Client: The target is a NIF3-family protein, NGG1p interacting factor NIF3, from Candidatus Gottesmanbacteria, possibly just one domain of it. The binder is a nanobody.

Target sequence: MKFKFFVYCPDDKKLINQIIKVASAYGAGFYGNYSHVAFITHGEGNWKSEKGAQPHLGKVGQETHAPVAKIEMTCPAEKIKQIVKAIKKIHPWEQVDIEFIQLEE

Starting binder sequence: QVQLVESGGGLVQAGDSLRLSCAASGRDVDFRLMGWFRQAPGKERERVASIALYTGYTDYADSVKGRFTISRDNAKRTLYLQMNTLKPEDTAVYYCAALDDDDNRYWGQGTQVTVSS

A model of the two together, with the target as the first chain:
Amino acid sequence: MKFKFFVYCPDDKKLINQIIKVASAYGAGFYGNYSHVAFITHGEGNWKSEKGAQPHLGKVGQETHAPVAKIEMTCPAEKIKQIVKAIKKIHPWEQVDIEFIQLEE
Amino acid sequence: QVQLVESGGGLVQAGDSLRLSCAASGRDVDFRLMGWFRQAPGKERERVASIALYTGYTDYADSVKGRFTISRDNAKRTLYLQMNTLKPEDTAVYYCAALDDDDNRYWGQGTQVTVSS
């Protein structure tokens, strides 16, 4: 059973490549005879930090806009926990958003 | 228990430099993210700089970019903040903060930095 997952991070090329590398070490991004397979979208993130947050950017109560990359990869279901842990370890944000969608076979 | 202890604060003139240190003591805990925050009287605490310890990725508040540099010494578990070209607006209590691999947060007690004009 396979999943597709999405990781958001600062739009920094070195960091993006490091995230792909650590995810691939646990089996993400394998497709046929290819490894480290990822699709990267560059965009703008938007958020507002509420009371109690420790914002990476901006201030509590202010809307923040920043360059954000979205990284898409596939992974085996049994590796999800290891992949989440590996990505969070190197991610520069306090709260790391990783979303998973089960793929149909 | 884990404690973060800041040092290096003080009173300086505008244009001067200071170097803050933050030493971790107690139980050996793996940190993934460390940073410096500051709080001026009557204001909310704000992030000054952060470093992702496994990658070395650094980030800075716009108000300190080009003047402040965050760094670390993994062997000694010490975090530094080099503050150059200090301004009166930099006057605040500076706090060291860390997240471990389980996202538990740790704070230091703070060190006062006062920049006179």

What does the site look like?

Consultant: Residues are numbered straight along each chain as shown, not by an antibody scheme. The target offers a mixed surface. Helix residues Lys14, Leu15, Gln18, Lys88, Lys89 and Ile90 lie beside loops that include Asp12, His56, Leu57, Pro92, Trp93 and Glu94, so greasy patches sit among charges of both signs. In the starting design, the binder's Arg32 in CDR1 hydrogen-bonds to the target's backbone at Lys88, His91, Trp93 and Glu94. Its CDR2 covers Pro92 and the Leu15 side, and its CDR3 faces the charged residues. All the structures and outcomes we discuss are computed, not measured, so each verdict on binding is a model's estimate.

Client: Start with CDR3, where the binder's Arg105 forms a salt bridge with the target's Glu94 and touches Gln54. Does the R105K variant retain less affinity for the target than the parent?

Consultant: No, it is predicted to hold more, by a plain margin, so R105K is carried forward. Lys105 keeps both the salt bridge with Glu94 and the contact with Gln54. Lysine preserves the positive charge that suits Glu94, but the contacts don't show why it should outdo arginine.

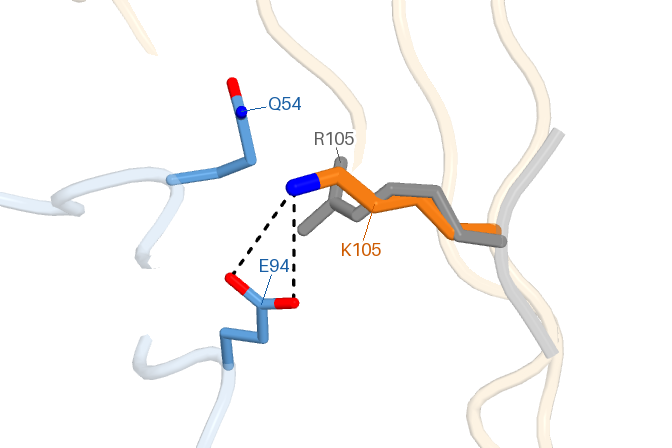
R105K in close-up, with the old side chain in gray, the new one in orange, and target residues Gln54 and Glu94 in blue. Dashes in these pictures mark polar contacts in a single prediction; the discussion ignores those that don't recur across predictions.

Client: With L99F, also in CDR3, is binding to the target tightened or loosened? Leu99 rests against the target's Glu94.

Consultant: Loosened, and by a large margin in the prediction, so the parent keeps Leu99. Phe99 still touches Glu94, so the listed contact doesn't account for the drop. One possibility is that the bulkier aromatic ring fits less well here.

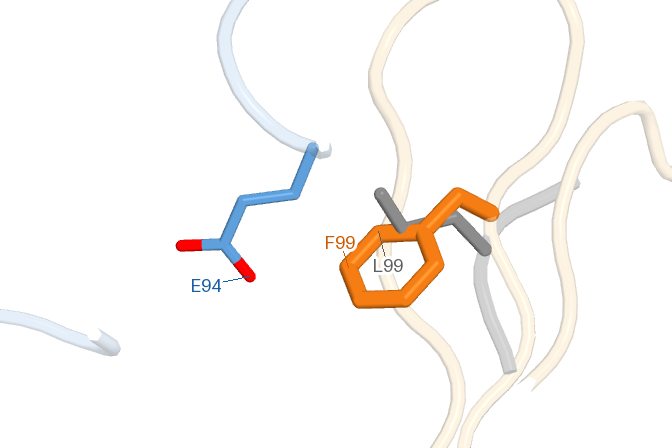
L99F in close-up, with target residue Glu94.

Client: For the D101K variant, what is the direction of any change in binding? Asp101 is a CDR3 residue lying against the target's Lys89.

Consultant: Downward: binding is predicted to deteriorate badly, and the change is dropped. The model finds no placement of this variant that it can trust, so the new contacts can't be read. Reversing the charge puts a lysine where the parent has an aspartate facing Lys89, and repulsion between like charges is a likely reason.

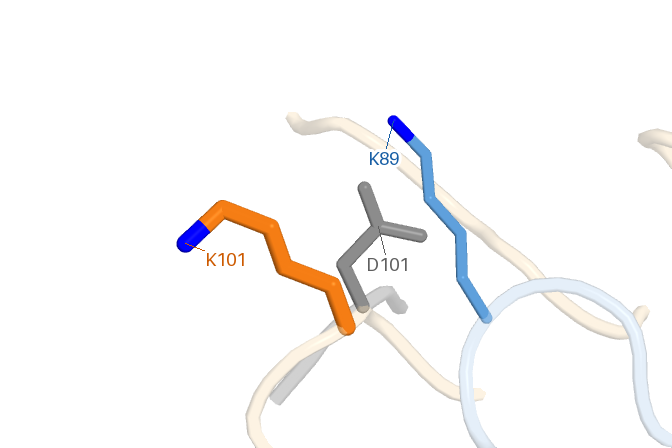
D101K in close-up, with target residue Lys89.

Client: Good or bad for binding: T55A? Thr55 is in CDR2, touching the target's Gln18 and Ile90.

Consultant: Good, according to the prediction, and plainly so. T55A joins R105K in the parent. Ala55 still touches Ile90, and its own backbone now hydrogen-bonds to Gln18. The smaller side chain may allow a closer fit at this spot.

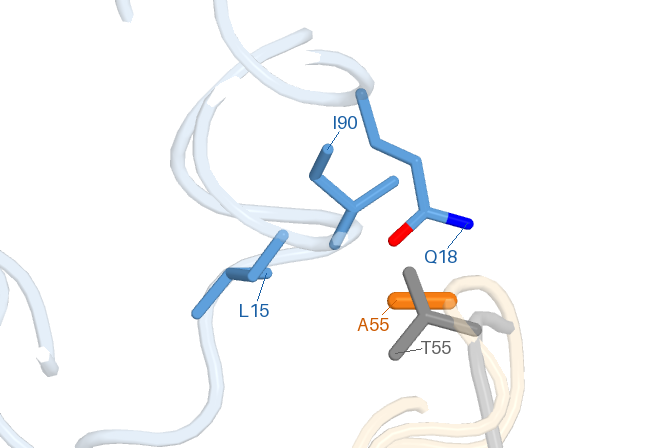
T55A in close-up, with target residues Leu15, Gln18 and Ile90.

Client: Would you expect R32F to help this binder engage the target? That's the CDR1 arginine bonded to the backbone of Lys88, His91, Trp93 and Glu94.

Consultant: No, it should hinder engagement severely, so Arg32 stays. The modelled complex loses any dependable arrangement. In the parent, Arg32 also lies against the side chains of Lys88 and Lys89, but its hydrogen bonds stand out. Phenylalanine's side chain can't form such bonds, which probably explains much of the predicted loss.

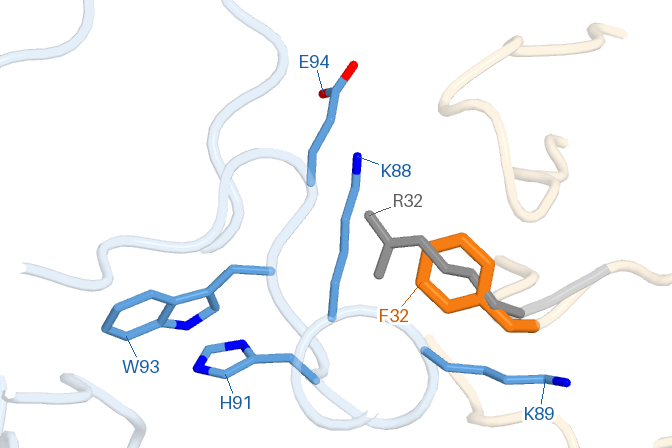
R32F laid onto the earlier design's pose, with target residues Lys88, Lys89, His91, Trp93 and Glu94.

Client: Next door in CDR1, Leu33 sits on the target's Pro92. Does the L33F variant retain less affinity than the parent?

Consultant: Yes, it is predicted to retain far less, and the parent is unchanged. Leucine makes a compact, greasy contact with Pro92, whereas the phenylalanine version has no pose the model stands behind. Both side chains are hydrophobic, so the larger size of phenylalanine is the likelier problem.

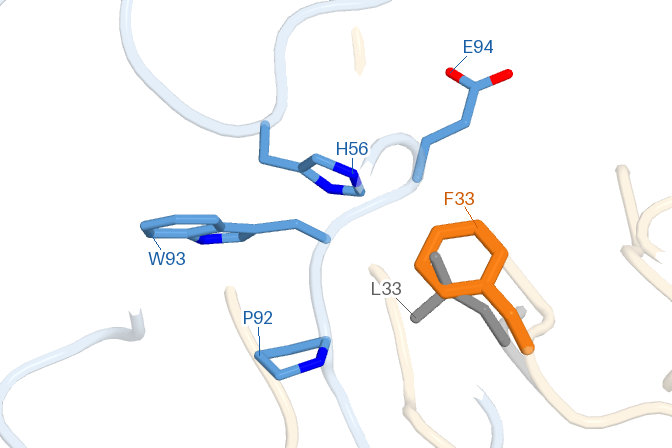
L33F in close-up, with target residues His56, Pro92, Trp93 and Glu94.

Client: Back to CDR2. With A55Q, is binding tightened or loosened? The parent's Ala55 uses its backbone to bond Gln18 and touches Ile90.

Consultant: Loosened, and heavily, in the model's estimate, so Ala55 remains. No reliable set of contacts replaces the old one. Glutamine is polar and could in principle bond with its side chain, but it is also much larger than alanine, and that bulk may disturb a close approach.

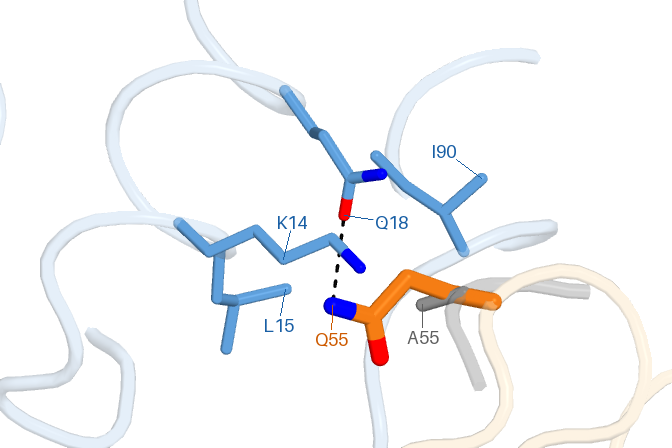
A55Q in close-up, with target residues Lys14, Leu15, Gln18 and Ile90.

Client: For D59S, at the end of CDR2, what is the direction of any change in binding? Asp59 hydrogen-bonds to the target's His56.

Consultant: No directional change is predicted, and the parent keeps Asp59. Ser59 gives up the hydrogen bond and makes only faint contact with His56 and Leu57. Since the outcome hardly moves, that bond seems to contribute little to predicted binding.

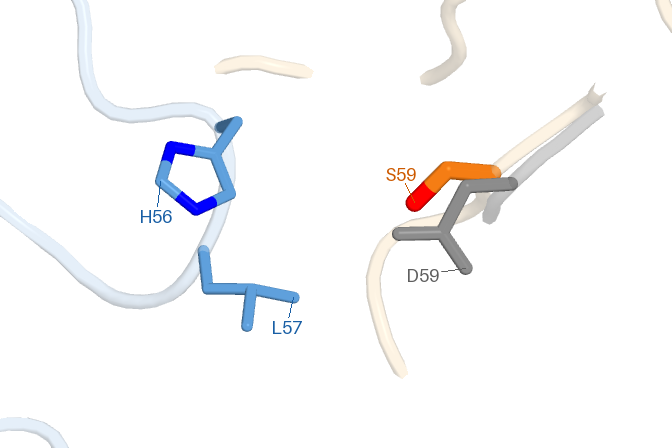
D59S in close-up, with target residues His56 and Leu57.

Client: Good or bad for binding: A52L? Ala52 is a CDR2 residue touching the target's Pro92.

Consultant: Bad, and strongly so in the prediction; Ala52 stays. Leucine would add greasy surface next to a proline, which sounds attractive, yet the model can't settle on a believable complex. The likely reason is size, with too little room for a longer side chain.

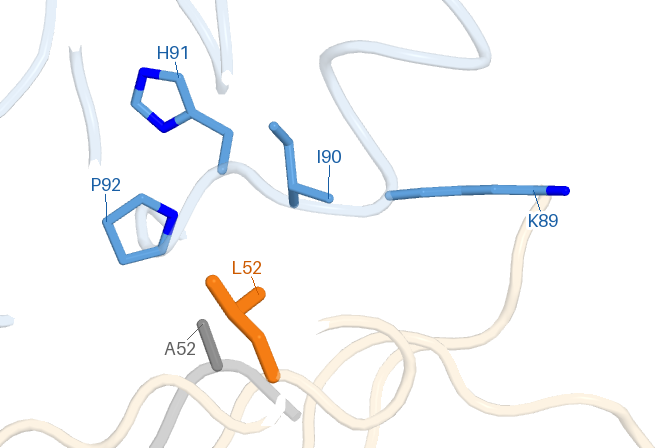
A52L in close-up, with target residues Lys89, Ile90, His91 and Pro92.

Client: Would you expect D103N, in CDR3, to help the binder engage the target? Asp103 forms a salt bridge with the target's Lys88.

Consultant: Yes, it should help, by a plain margin as modelled, so D103N enters the parent beside R105K and T55A. The salt bridge goes, and the Asn103 side chain hydrogen-bonds to the backbone of Glu94 instead. Elsewhere, the binder's Arg47 gains a contact with Leu57. Removing a negative charge close to Glu94 may be part of the benefit.

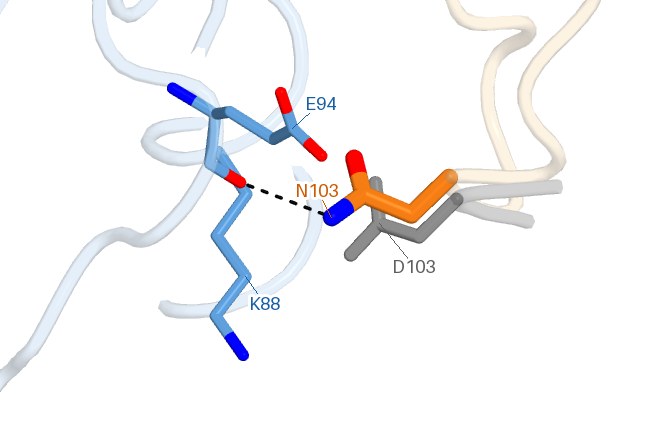
D103N in close-up, with target residues Lys88 and Glu94.

Client: Return to CDR1. Does the R32E variant retain less affinity than this parent?

Consultant: Yes, far less by prediction, and Arg32 is kept. The parent's arginine holds its four backbone hydrogen bonds and lies along Lys88 and Lys89. With glutamate, the predicted complex is too uncertain to interpret. An acid might seem suited to two lysines, but it can't donate hydrogen bonds as arginine does, and it would also bring negative charge near Glu94.

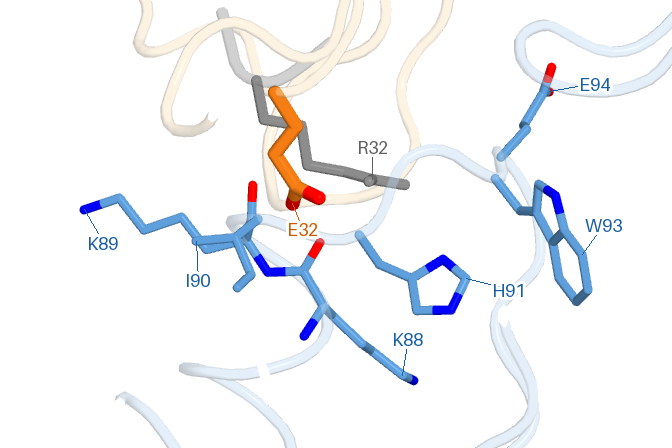
R32E laid onto the earlier design's pose, with target residues Lys88, Lys89, Ile90, His91, Trp93 and Glu94.

Client: With D101L, is binding tightened or loosened? In the current parent, Asp101 both touches Lys89 and forms a salt bridge with it.

Consultant: Seemingly neither: the prediction comes out about level, so Asp101 stays. Leu101 still rests against Lys89 but can't form the salt bridge. That suggests the charge pairing adds little here, and that a neutral side chain is tolerated where the lysine of D101K is not.

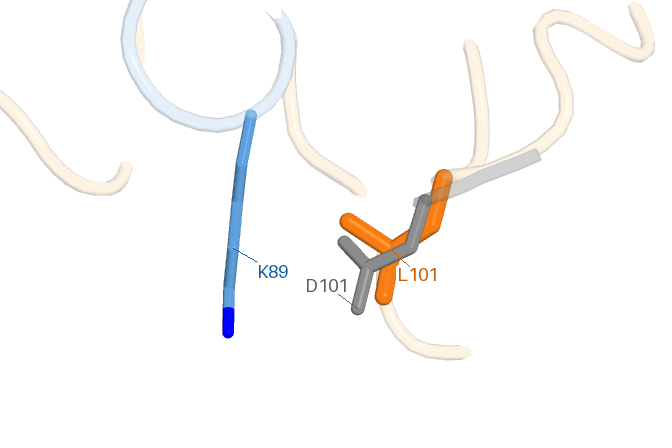
D101L in close-up, with target residue Lys89.

Client: For R32K, which keeps the positive charge in CDR1, what is the direction of any change in binding?

Consultant: Downward, and steeply, in the model's view. The parent retains Arg32, because the lysine variant again lacks a trustworthy pose. Charge alone therefore doesn't seem to be enough. Arginine can donate more hydrogen bonds than lysine, which fits its links to four stretches of target backbone.

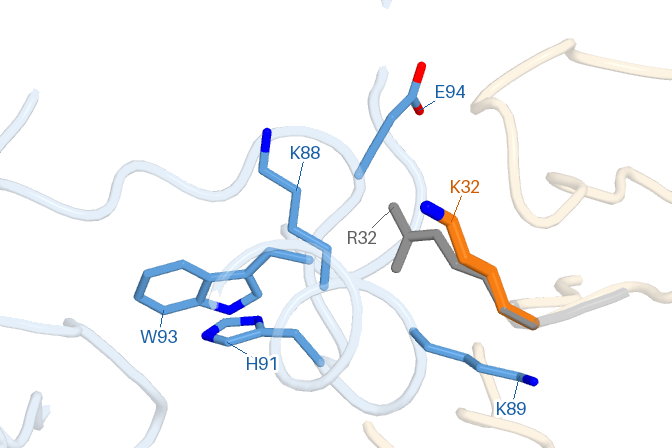
R32K laid onto the earlier design's pose, with target residues Lys88, Lys89, His91, Trp93 and Glu94.

Client: Good or bad for binding: A55W? In the parent, the backbone of Ala55 bonds to Gln18.

Consultant: Bad, with a large predicted loss, and Ala55 stays. The model offers no clear view of where Trp55 would go. Tryptophan is the largest side chain of all, so crowding is again the simplest inference, in line with A55Q.

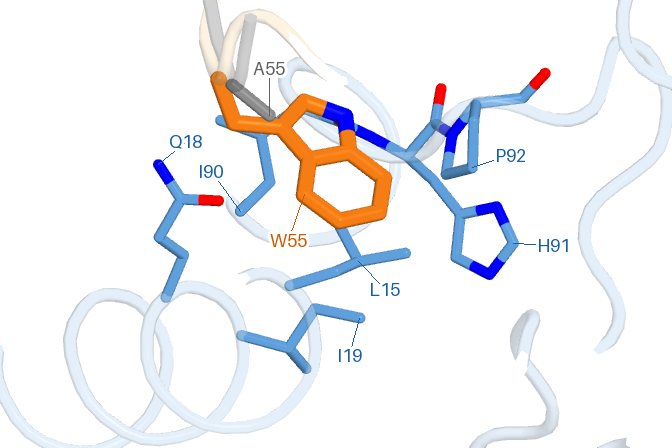
A55W laid onto the earlier design's pose, with target residues Leu15, Gln18, Ile19, Ile90, His91 and Pro92.

Client: Would you expect A52I to help the binder engage the target, with Ala52 sitting on Pro92?

Consultant: No, it should hinder engagement badly, so the parent keeps Ala52. As with A52L, the added hydrophobic bulk leaves the model without a convincing complex. Two different greasy side chains fare alike, which points to limited space beside Pro92.

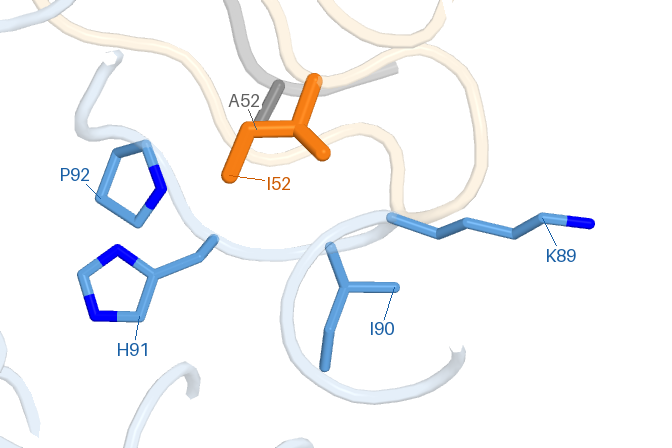
A52I in close-up, with target residues Lys89, Ile90, His91 and Pro92.

Client: Does the L99K variant retain less affinity than the parent? It places a positive charge against Glu94.

Consultant: Yes, far less as predicted, and Leu99 stays. Lys99 does form a salt bridge with Glu94, and Asp59 regains its hydrogen bond to His56. But Arg32 loses its bond to the backbone of Glu94, and Arg47 loses its contact with Leu57. The new charge pair may come at the expense of those neighbours.

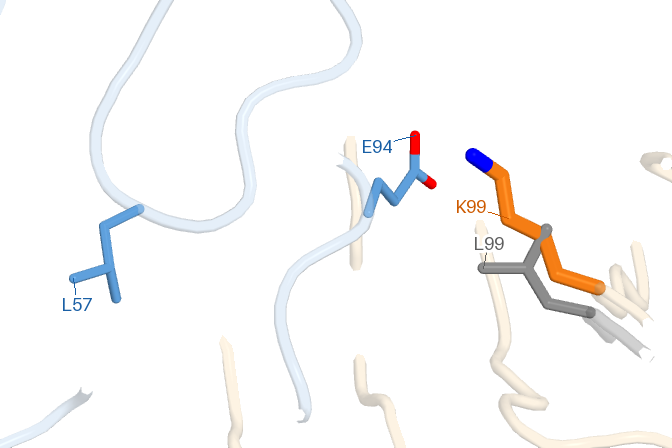
L99K in close-up, with target residues Leu57 and Glu94.

Client: With Y57R, in CDR2, is binding tightened or loosened? Tyr57 touches the target's Pro10, Asp12, Leu15 and Pro92.

Consultant: Loosened, and by a wide margin in the prediction, so Tyr57 stays. Arginine could pair with Asp12, but the model reaches no firm pose. Most of Tyr57's neighbours are hydrophobic, and a flexible charged chain probably covers them less well than an aromatic ring.

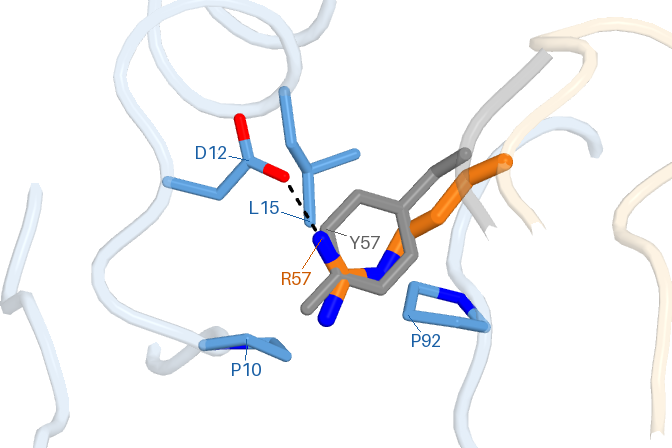
Y57R in close-up, with target residues Pro10, Asp12, Leu15 and Pro92.

Client: So which design stands as the best?

Consultant: The parent carrying R105K + T55A + D103N, which is predicted to bind far better than the starting design. Whether it binds in reality is unknown.

Final binder sequence: QVQLVESGGGLVQAGDSLRLSCAASGRDVDFRLMGWFRQAPGKERERVASIALYAGYTDYADSVKGRFTISRDNAKRTLYLQMNTLKPEDTAVYYCAALDDDNNKYWGQGTQVTVSS

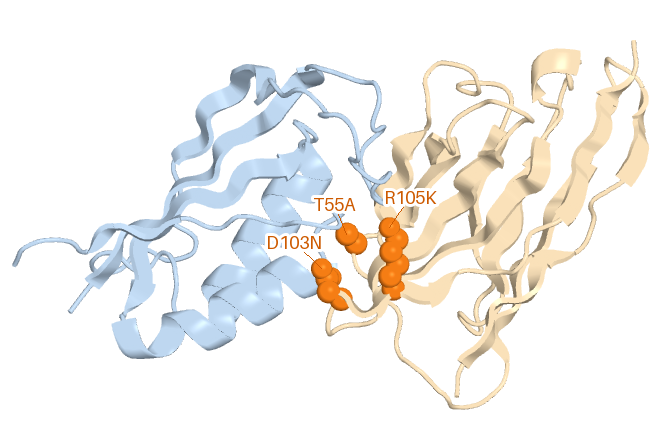
The whole final complex, with the target in pale blue, the binder in pale orange, and the side chains that differ from the start as orange spheres.

Client: What does this target want from a binder?

Consultant: The predictions favor an arginine at 32, reaching the backbone from Lys88 to Glu94; phenylalanine, glutamate and lysine all fail there. They favor small side chains in CDR2: alanine at 52 against Pro92, and alanine at 55 beside Gln18 and Ile90, where threonine is workable but larger residues are not. Tyr57 looks valuable over Pro10, Leu15 and Pro92, though arginine is the only alternative tried. Leucine suits 33 and 99, and neither extra bulk at both nor a positive charge at 99 is favored.

Around Glu94, lysine at 105 and asparagine at 103 are the preferred choices, although the contacts explain the first poorly. At 101, facing Lys89, aspartate and leucine score alike, and lysine is the one to avoid. Position 59 looks forgiving, since serine does as well as aspartate. The broad lesson is to keep the arginine's backbone bonds, keep CDR2 slim around its tyrosine, and not assume that a new salt bridge pays for the contacts it disturbs.